Researcher: A histidine on one of the target's helices meets the nanobody's framework, outside its binding loops. The target is trehalose 6-phosphate phosphatase from Hyphomicrobiales.

Target sequence: MRGVQKPPTLDLPAGQWALFLDIDGTLLEHASHPDAVFVSEELRGLLGNIEQRLGGALAFITGRSVSVADRLFHPLKLRVAGLYGLEHRLTPDGPVEVADAPADVAALADAIEAELGRNQVYIERKGPILAIHTRAAPHLLARATHLVEQALAQLPDGYRVILGNAGVELMPLEAAKGAAVRRFMTIPPFAGRRPVFLGDDAPDENGFEAINEAGGISIRIRPRGPTAAEYVLNDVSSAIGWLKANFETSPVP

Starting nanobody: QVQLQESGGGLEQPGGSLRLSCATSGVLESFNILGWYRQAPGKQRELVATFNSDDDIYYADFVEGRFTISRDNAKNTVYLQMNGLRPEDTAVYYCHAMRNDYPLNRAARYWGQGTQVTVSS

Folding the sequences together gives this model.
Amino acid sequence: MRGVQKPPTLDLPAGQWALFLDIDGTLLEHASHPDAVFVSEELRGLLGNIEQRLGGALAFITGRSVSVADRLFHPLKLRVAGLYGLEHRLTPDGPVEVADAPADVAALADAIEAELGRNQVYIERKGPILAIHTRAAPHLLARATHLVEQALAQLPDGYRVILGNAGVELMPLEAAKGAAVRRFMTIPPFAGRRPVFLGDDAPDENGFEAINEAGGISIRIRPRGPTAAEYVLNDVSSAIGWLKANFETSPVP
Amino acid sequence: QVQLQESGGGLEQPGGSLRLSCATSGVLESFNILGWYRQAPGKQRELVATFNSDDDIYYADFVEGRFTISRDNAKNTVYLQMNGLRPEDTAVYYCHAMRNDYPLNRAARYWGQGTQVTVSS
């Protein structure tokens, strides 16, 4: 029964699991501005330990760029799909592979910013992705979404809108967390393992679908209505606790 | 599939009032955004008023405090109370809803058929 159960305690040896983690709202509480988040030494240590126990089968699947994820977690560098998979770093010391951007959305972003006023919302320009953050001005979500829909109508095919908990994003269809998970699952050390994905918001629903198709474990954090995830946890603290219980404290195989 | 059905339009005098209703076949709490648009003849459809799932409300500037959006979750109905009507408010008024369609990995939009509001000059 999806979306109503706590996730199980994992029984298999660490080497049989692949772990995929969203960042914001999953490992870190949301802030009014995306730059106002902080990564503790304890969280960095936890993720480093998990990566080691999984033999490297740990990756971020995030809407943040690879460079922002690296900066937040420095000096820890994990495998990462950034910008919902438009950027990939498949090994910790490897290059960042960047997908071709289909269109420049800068003029659309400028027009939306002028309409909304710079000081009321934060408009994040992430290459071909435009994200409008309304957590500091929640009454503007509907207006922001209206403007993004108008911008979508001016773009060629291949773009979509996703509504988040406290924002709206305009992005290429290629920016999909499920595709990013599937890509990692084709390569070592992920290939052949049973995948686990934790996420908290609408873009993660695509990732949960990919996990479910692979027979993995999908976990939604702080659910708000229906979810494709098989399991739920109430908050970031519960997500961290579950990760510690299953990966940090597990016996060495 | 989600259906939206507007009612309450009609002919009114300047300064008069109308209350528009939009009955939905879906649970109102399932939508991220609900609201009203309007389209006058020969003009583009424009946003009138919306709210999000937390009841944070937006009104277009031309509303000037004359309209009030509200909802009744038990009846799955959205309302637009229109006071101080002007001839320039003459338009077809559309109920609008949005939520994510997670199988398609995109936001889905729903529109009603529209209800005519006419304010005599």

Modeller: That is the target's His146, hydrogen-bonded to the binder's Tyr37. Numbering is sequential along each chain rather than by an antibody scheme, and residues numbered 138 or higher are the target's. All structures and outcomes here are predictions, untested by experiment. Each mutant is built on and compared with the reference, the best design so far.

Researcher: Does Pro103Lys, in CDR3, help or hurt?

Modeller: It is predicted to help, and becomes the reference. Proline only grazes the target's Glu209, and lysine makes no lasting contact, so contacts don't explain the gain. A positive charge near that acid, or a freer backbone, may contribute.

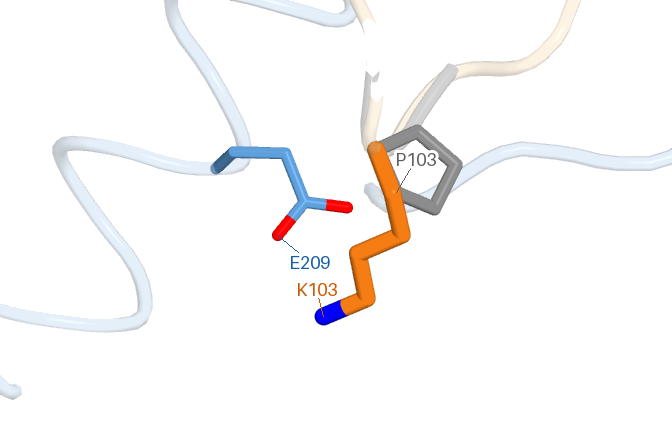
Pro103Lys beside the target's Glu209, with the old side chain gray, the new one orange and target residues blue. Each close-up shows one of several predicted models, with close polar atoms joined by dashes; the discussion ignores those that don't recur across predictions.

Researcher: Is binding preserved, improved or reduced following Asp56Ser in CDR2 and Tyr102Glu in CDR3?

Modeller: Reduced, in the prediction, so the reference stays. Asp56 rests against the target's Pro138 and His139, whereas serine just brushes Pro138. Tyr102 lies against Glu205, but glutamate finds no stable partner, perhaps repelled by that acid. The binder shifts, gaining backbone hydrogen bonds to Gly164 and Asn165 but losing its framework contacts with His146 and Arg143.

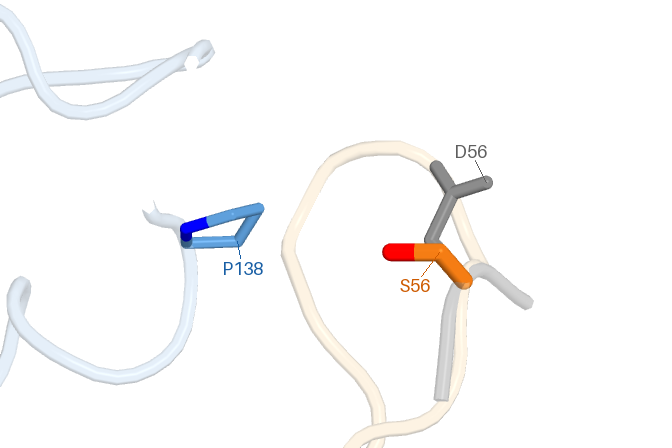
Asp56Ser near the target's Pro138, with the old binder laid onto the new pose.

Researcher: Is the mutant with Tyr58Arg in CDR2 and Asn100Phe in CDR3 a weaker or stronger partner?

Modeller: Much weaker, the prediction suggests, and it is dropped. In the reference, Tyr58 lies against the target's Leu140 and Arg143, and Asn100 hydrogen-bonds to the backbone of Leu163. The mutant cannot be placed reliably, so its contacts are unknown. In principle, arginine could repel Arg143, and phenylalanine's side chain cannot make that hydrogen bond.

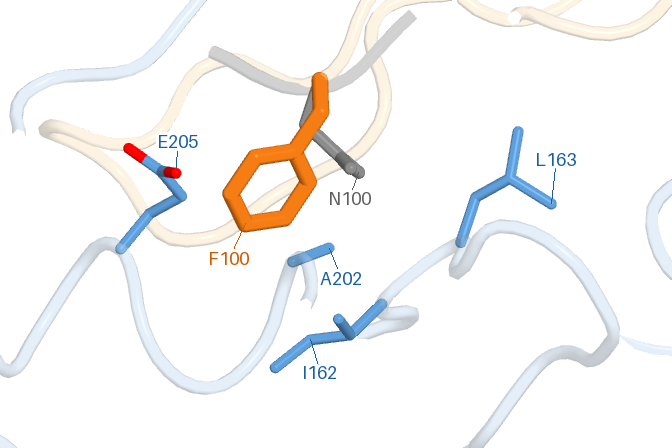
Asn100Phe with the target's Ile162, Leu163, Ala202 and Glu205.

Researcher: Would Tyr58Phe with Tyr102Lys be a step backward?

Modeller: Yes, predicted binding worsens sharply, and neither is kept. Phe58 leaves the target's Leu140 and Arg143 for His139. Lys102 gives up Glu205 and hardly reaches Glu209, despite its complementary charge. The framework again loses His146 and Arg143. Either the missing hydroxyl at 58 or the missing ring at 102 could matter.

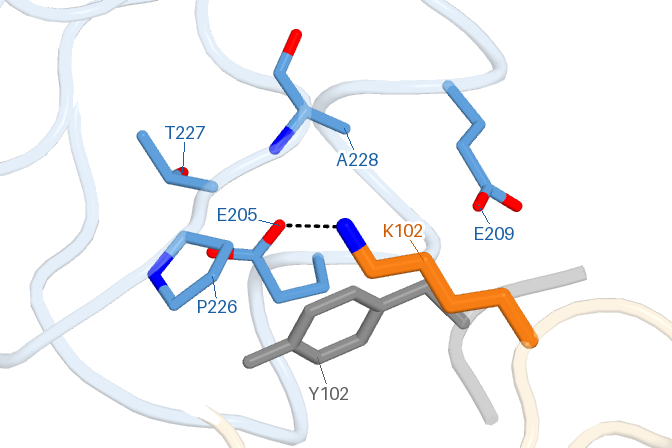
Tyr102Lys with the target's Glu205, Glu209, Pro226, Thr227 and Ala228.

Researcher: Suppose someone swaps in Tyr102Phe alone. Is that an upgrade?

Modeller: No, more of a wash in the prediction, so the reference stands. Phenylalanine keeps the contact with the target's Glu205 and adds Glu209 and Ala228. The hydroxyl seems dispensable here, though the wider contact brings no clear gain.

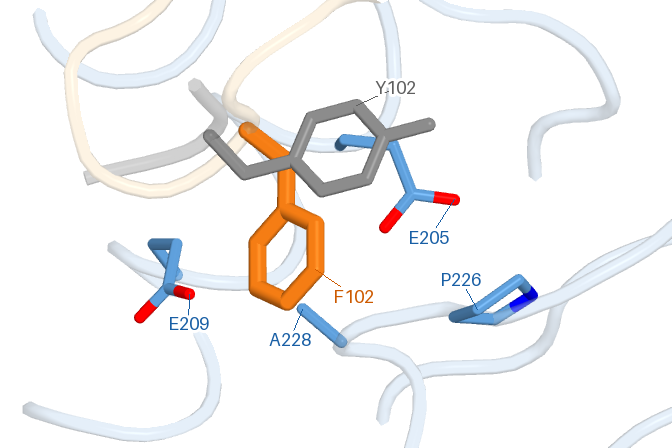
Tyr102Phe with the target's Glu205, Glu209, Pro226 and Ala228.

Researcher: Does Asn32Glu in CDR1, together with Tyr102Ile, help or hurt?

Modeller: The pair is predicted to help, and both enter the reference. Glu32 leans on the target's Leu163, as asparagine does. Ile102 keeps Glu205 and adds Glu209 and Thr227, while the binder's Ser53 gains a hydrogen bond to Arg224. A compact nonpolar side chain may fit against the glutamates' carbon stems, but the credit cannot be divided between the edits.

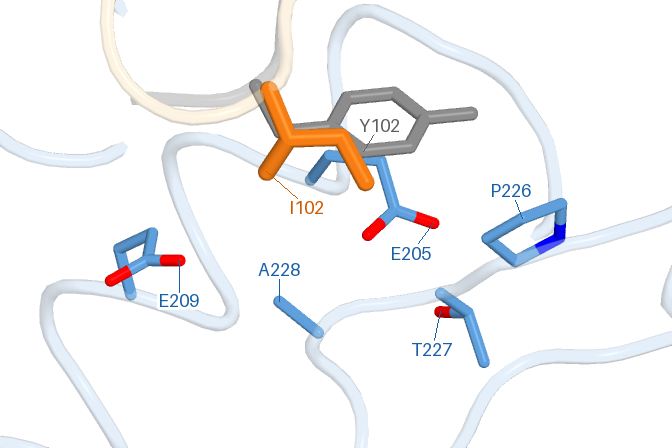
Tyr102Ile with the target's Glu205, Glu209, Pro226, Thr227 and Ala228.

Researcher: Is binding preserved, improved or reduced following Asp56Asn and the CDR3 edit Ala108Val?

Modeller: Improved, as modelled, and both are carried forward. Asn56 touches the target's Pro138 and His139 just as aspartate does, and neither alanine nor valine at 108 holds a contact. The contacts leave this unexplained. Shedding a charge at the interface might help, as might valine's preference for an extended backbone.

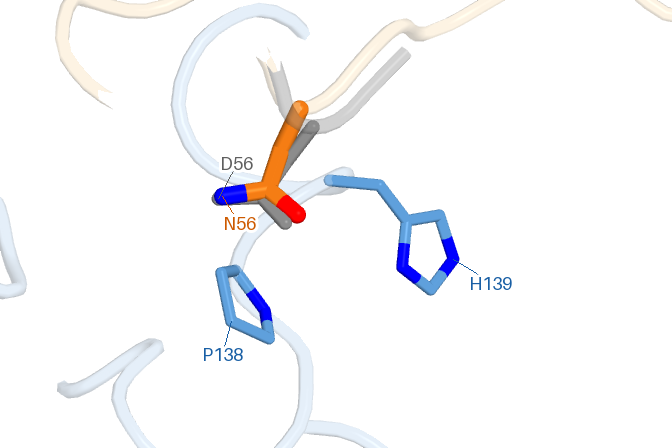
Asp56Asn beside the target's Pro138 and His139.

Researcher: Is the mutant with Ser53Gln and Tyr58Lys, both in CDR2, a weaker or stronger partner?

Modeller: Far weaker, by prediction, so it is set aside. Glutamine loses serine's hydrogen bond to the target's Arg224, and Lys58 moves from Leu140 and Arg143 to His139. The binder's Tyr37 lets go of His146, and Asn52 loses its bond to the Pro138 backbone. Every mutant replacing Tyr58 fares badly, suggesting that it steadies this side, though each carries another edit.

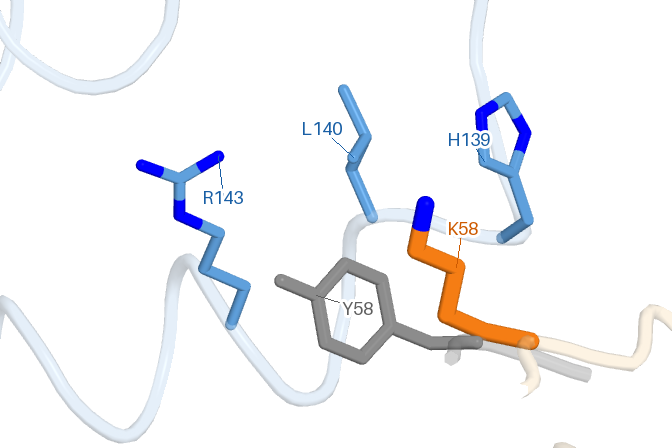
Tyr58Lys with the target's His139, Leu140 and Arg143.

Researcher: Would Ile33Gly in CDR1 with Asn52Ala in CDR2 be a step backward?

Modeller: Yes, a large one in predicted binding, and the reference is unchanged. Ile33 spans the target's Ala142, Thr145 and Leu163, and glycine has no side chain to fill that space. Ala52 still touches Pro138 but loses asparagine's bond to its backbone. The binder moves, and Tyr37 parts from His146. The lost packing and hydrogen bond probably help fix its orientation.

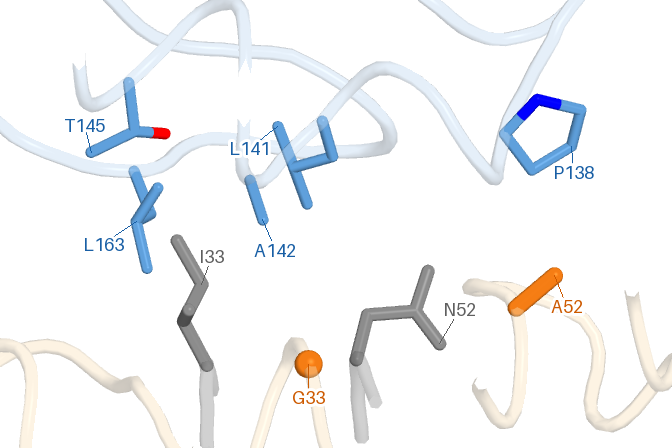
Ile33Gly and Asn52Ala with the target's Pro138, Leu141, Ala142, Thr145 and Leu163.

Researcher: Suppose someone swaps in Asn100Phe and Arg106Met, both in CDR3. Is that an upgrade?

Modeller: No, a predicted downgrade, and it is not adopted. Phe100 reaches the target's Ile162, Ala202 and Glu205 but forfeits the hydrogen bond to Leu163. Met106 lies against Arg160 much as arginine does, and the binder's Ser53 loses its bond to Arg224. Extra nonpolar contact apparently fails to repay the lost hydrogen bonds.

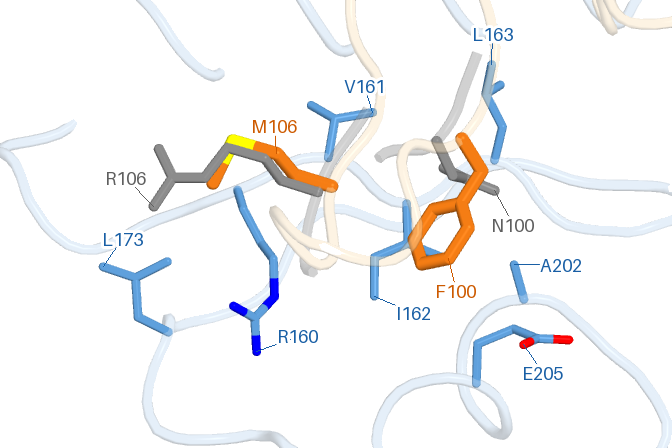
Asn100Phe and Arg106Met with the target's Arg160, Val161, Ile162, Leu163, Leu173, Ala202 and Glu205.

Researcher: Does Asn56Asp with its CDR2 neighbour Ile57Tyr help or hurt?

Modeller: It is expected to hurt, so Asn56 and Ile57 stay. Position 56 keeps the target's Pro138 and His139, and 57 only skims His139 either way. However, the binder's Asn52 loses its bond to the Pro138 backbone. That fits a preference for neutral asparagine at 56, although the bulky tyrosine could equally be responsible.

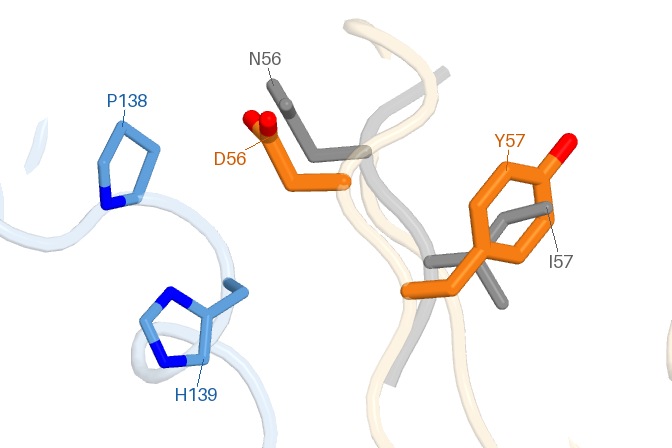
Asn56Asp and Ile57Tyr near the target's Pro138 and His139.

Researcher: Is binding preserved, improved or reduced following Ala107Ile and Arg109Tyr in CDR3?

Modeller: Greatly reduced, according to the prediction, and both are discarded. Ile107 keeps alanine's backbone pairing with the target's Val161 and its contact with Leu163. Tyr109 replaces a salt bridge to Glu149 with a hydrogen bond. The binder's Met98 comes away from Glu149 and Leu163, and Asn52 loses its bond to Pro138. Crowding, the lost charge, or both may be the cause.

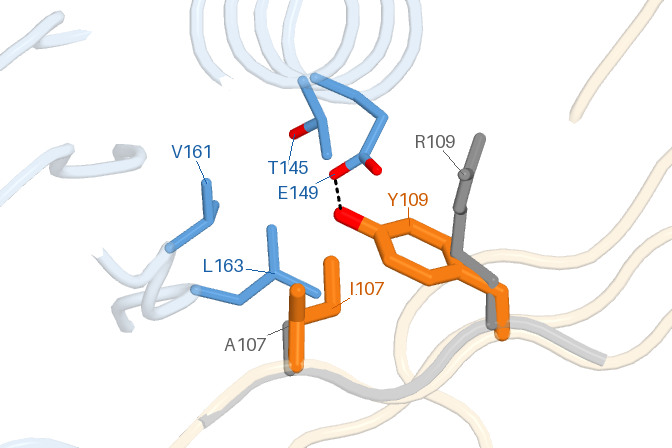
Ala107Ile and Arg109Tyr with the target's Thr145, Glu149, Val161 and Leu163.

Researcher: Is the mutant with Ser53Asn and Lys103Gln a weaker or stronger partner?

Modeller: Weaker, it appears from the prediction, so the reference holds. In the current reference, Lys103 forms a salt bridge with the target's Glu209, which neutral glutamine scarcely touches. Asn53 loses serine's hydrogen bond to Arg224. Either lost polar link could account for the decline.

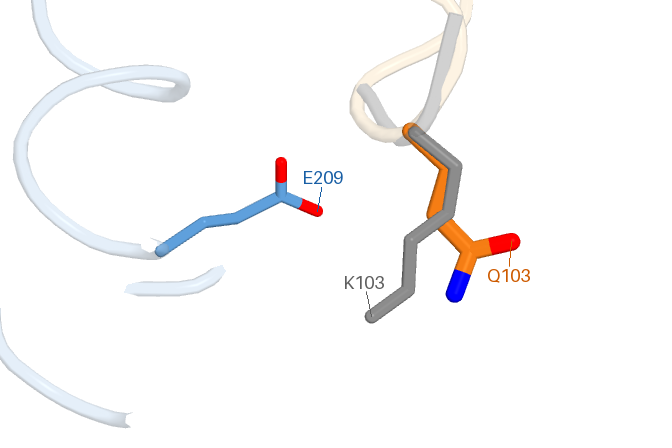
Lys103Gln beside the target's Glu209.

Researcher: Would Ser53Thr with Asn100Gly be a step backward?

Modeller: Yes, modelled binding worsens, and neither is retained. Threonine preserves the bond to the target's Arg224, presumably because it also has a short, hydroxyl-bearing side chain. Gly100 loses asparagine's hold on Leu163, and the salt bridge from the binder's Lys103 to Glu209 disappears. A looser CDR3 is the likelier explanation, though glycine is not tested alone.

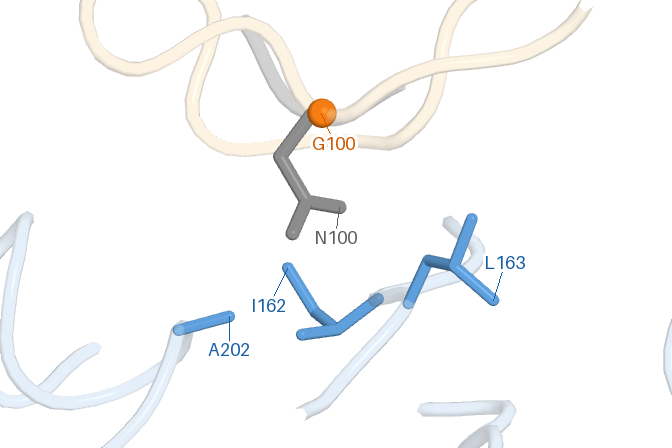
Asn100Gly with the target's Ile162, Leu163 and Ala202.

Researcher: Which design comes out best overall?

Modeller: The one carrying Asn32Glu, Asp56Asn, Tyr102Ile, Pro103Lys and Ala108Val. It is predicted to bind far better than the start, with a confidently modelled interface.

Its sequence: QVQLQESGGGLEQPGGSLRLSCATSGVLESFEILGWYRQAPGKQRELVATFNSDDNIYYADFVEGRFTISRDNAKNTVYLQMNGLRPEDTAVYYCHAMRNDIKLNRAVRYWGQGTQVTVSS

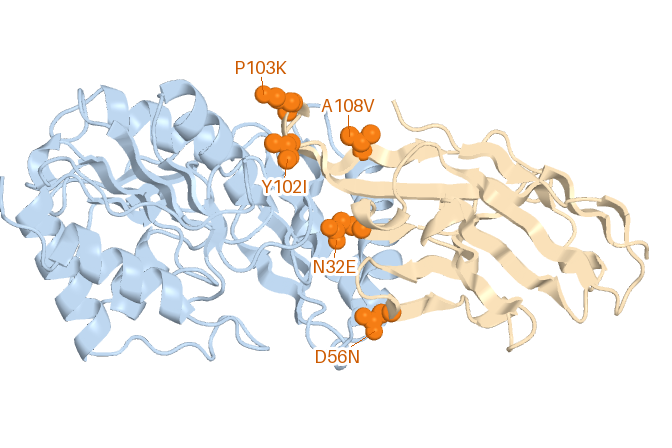
The whole final complex, with the target pale blue, the binder pale orange and side chains that differ from the start as orange spheres.

Researcher: What does this target want from a binder?

Modeller: Along the target's helix, the predictions favor nonpolar Ile33 and Met98 bridging to Leu163, Tyr37 bonded to His146, and Tyr58 against Leu140 and Arg143. Along its strand, they favor asparagine at 100, bonded to the Leu163 backbone, and small Ala107 pairing with Val161.

Around that core, they favor positive charges at 103 and 109 facing Glu209 and Glu149, and a nonpolar or aromatic side chain at 102. In CDR2, they favor asparagines at 52 and 56 by Pro138, and a small hydroxyl side chain at 53, which joins Asp54 in holding Arg224.

They disfavor charge at 102, replacing Tyr58, glycine at 33 or 100, and trading hydrogen bonds or salt bridges for bulk. Most of these lessons rest on paired edits, so they are firmer for the combinations than for any single position.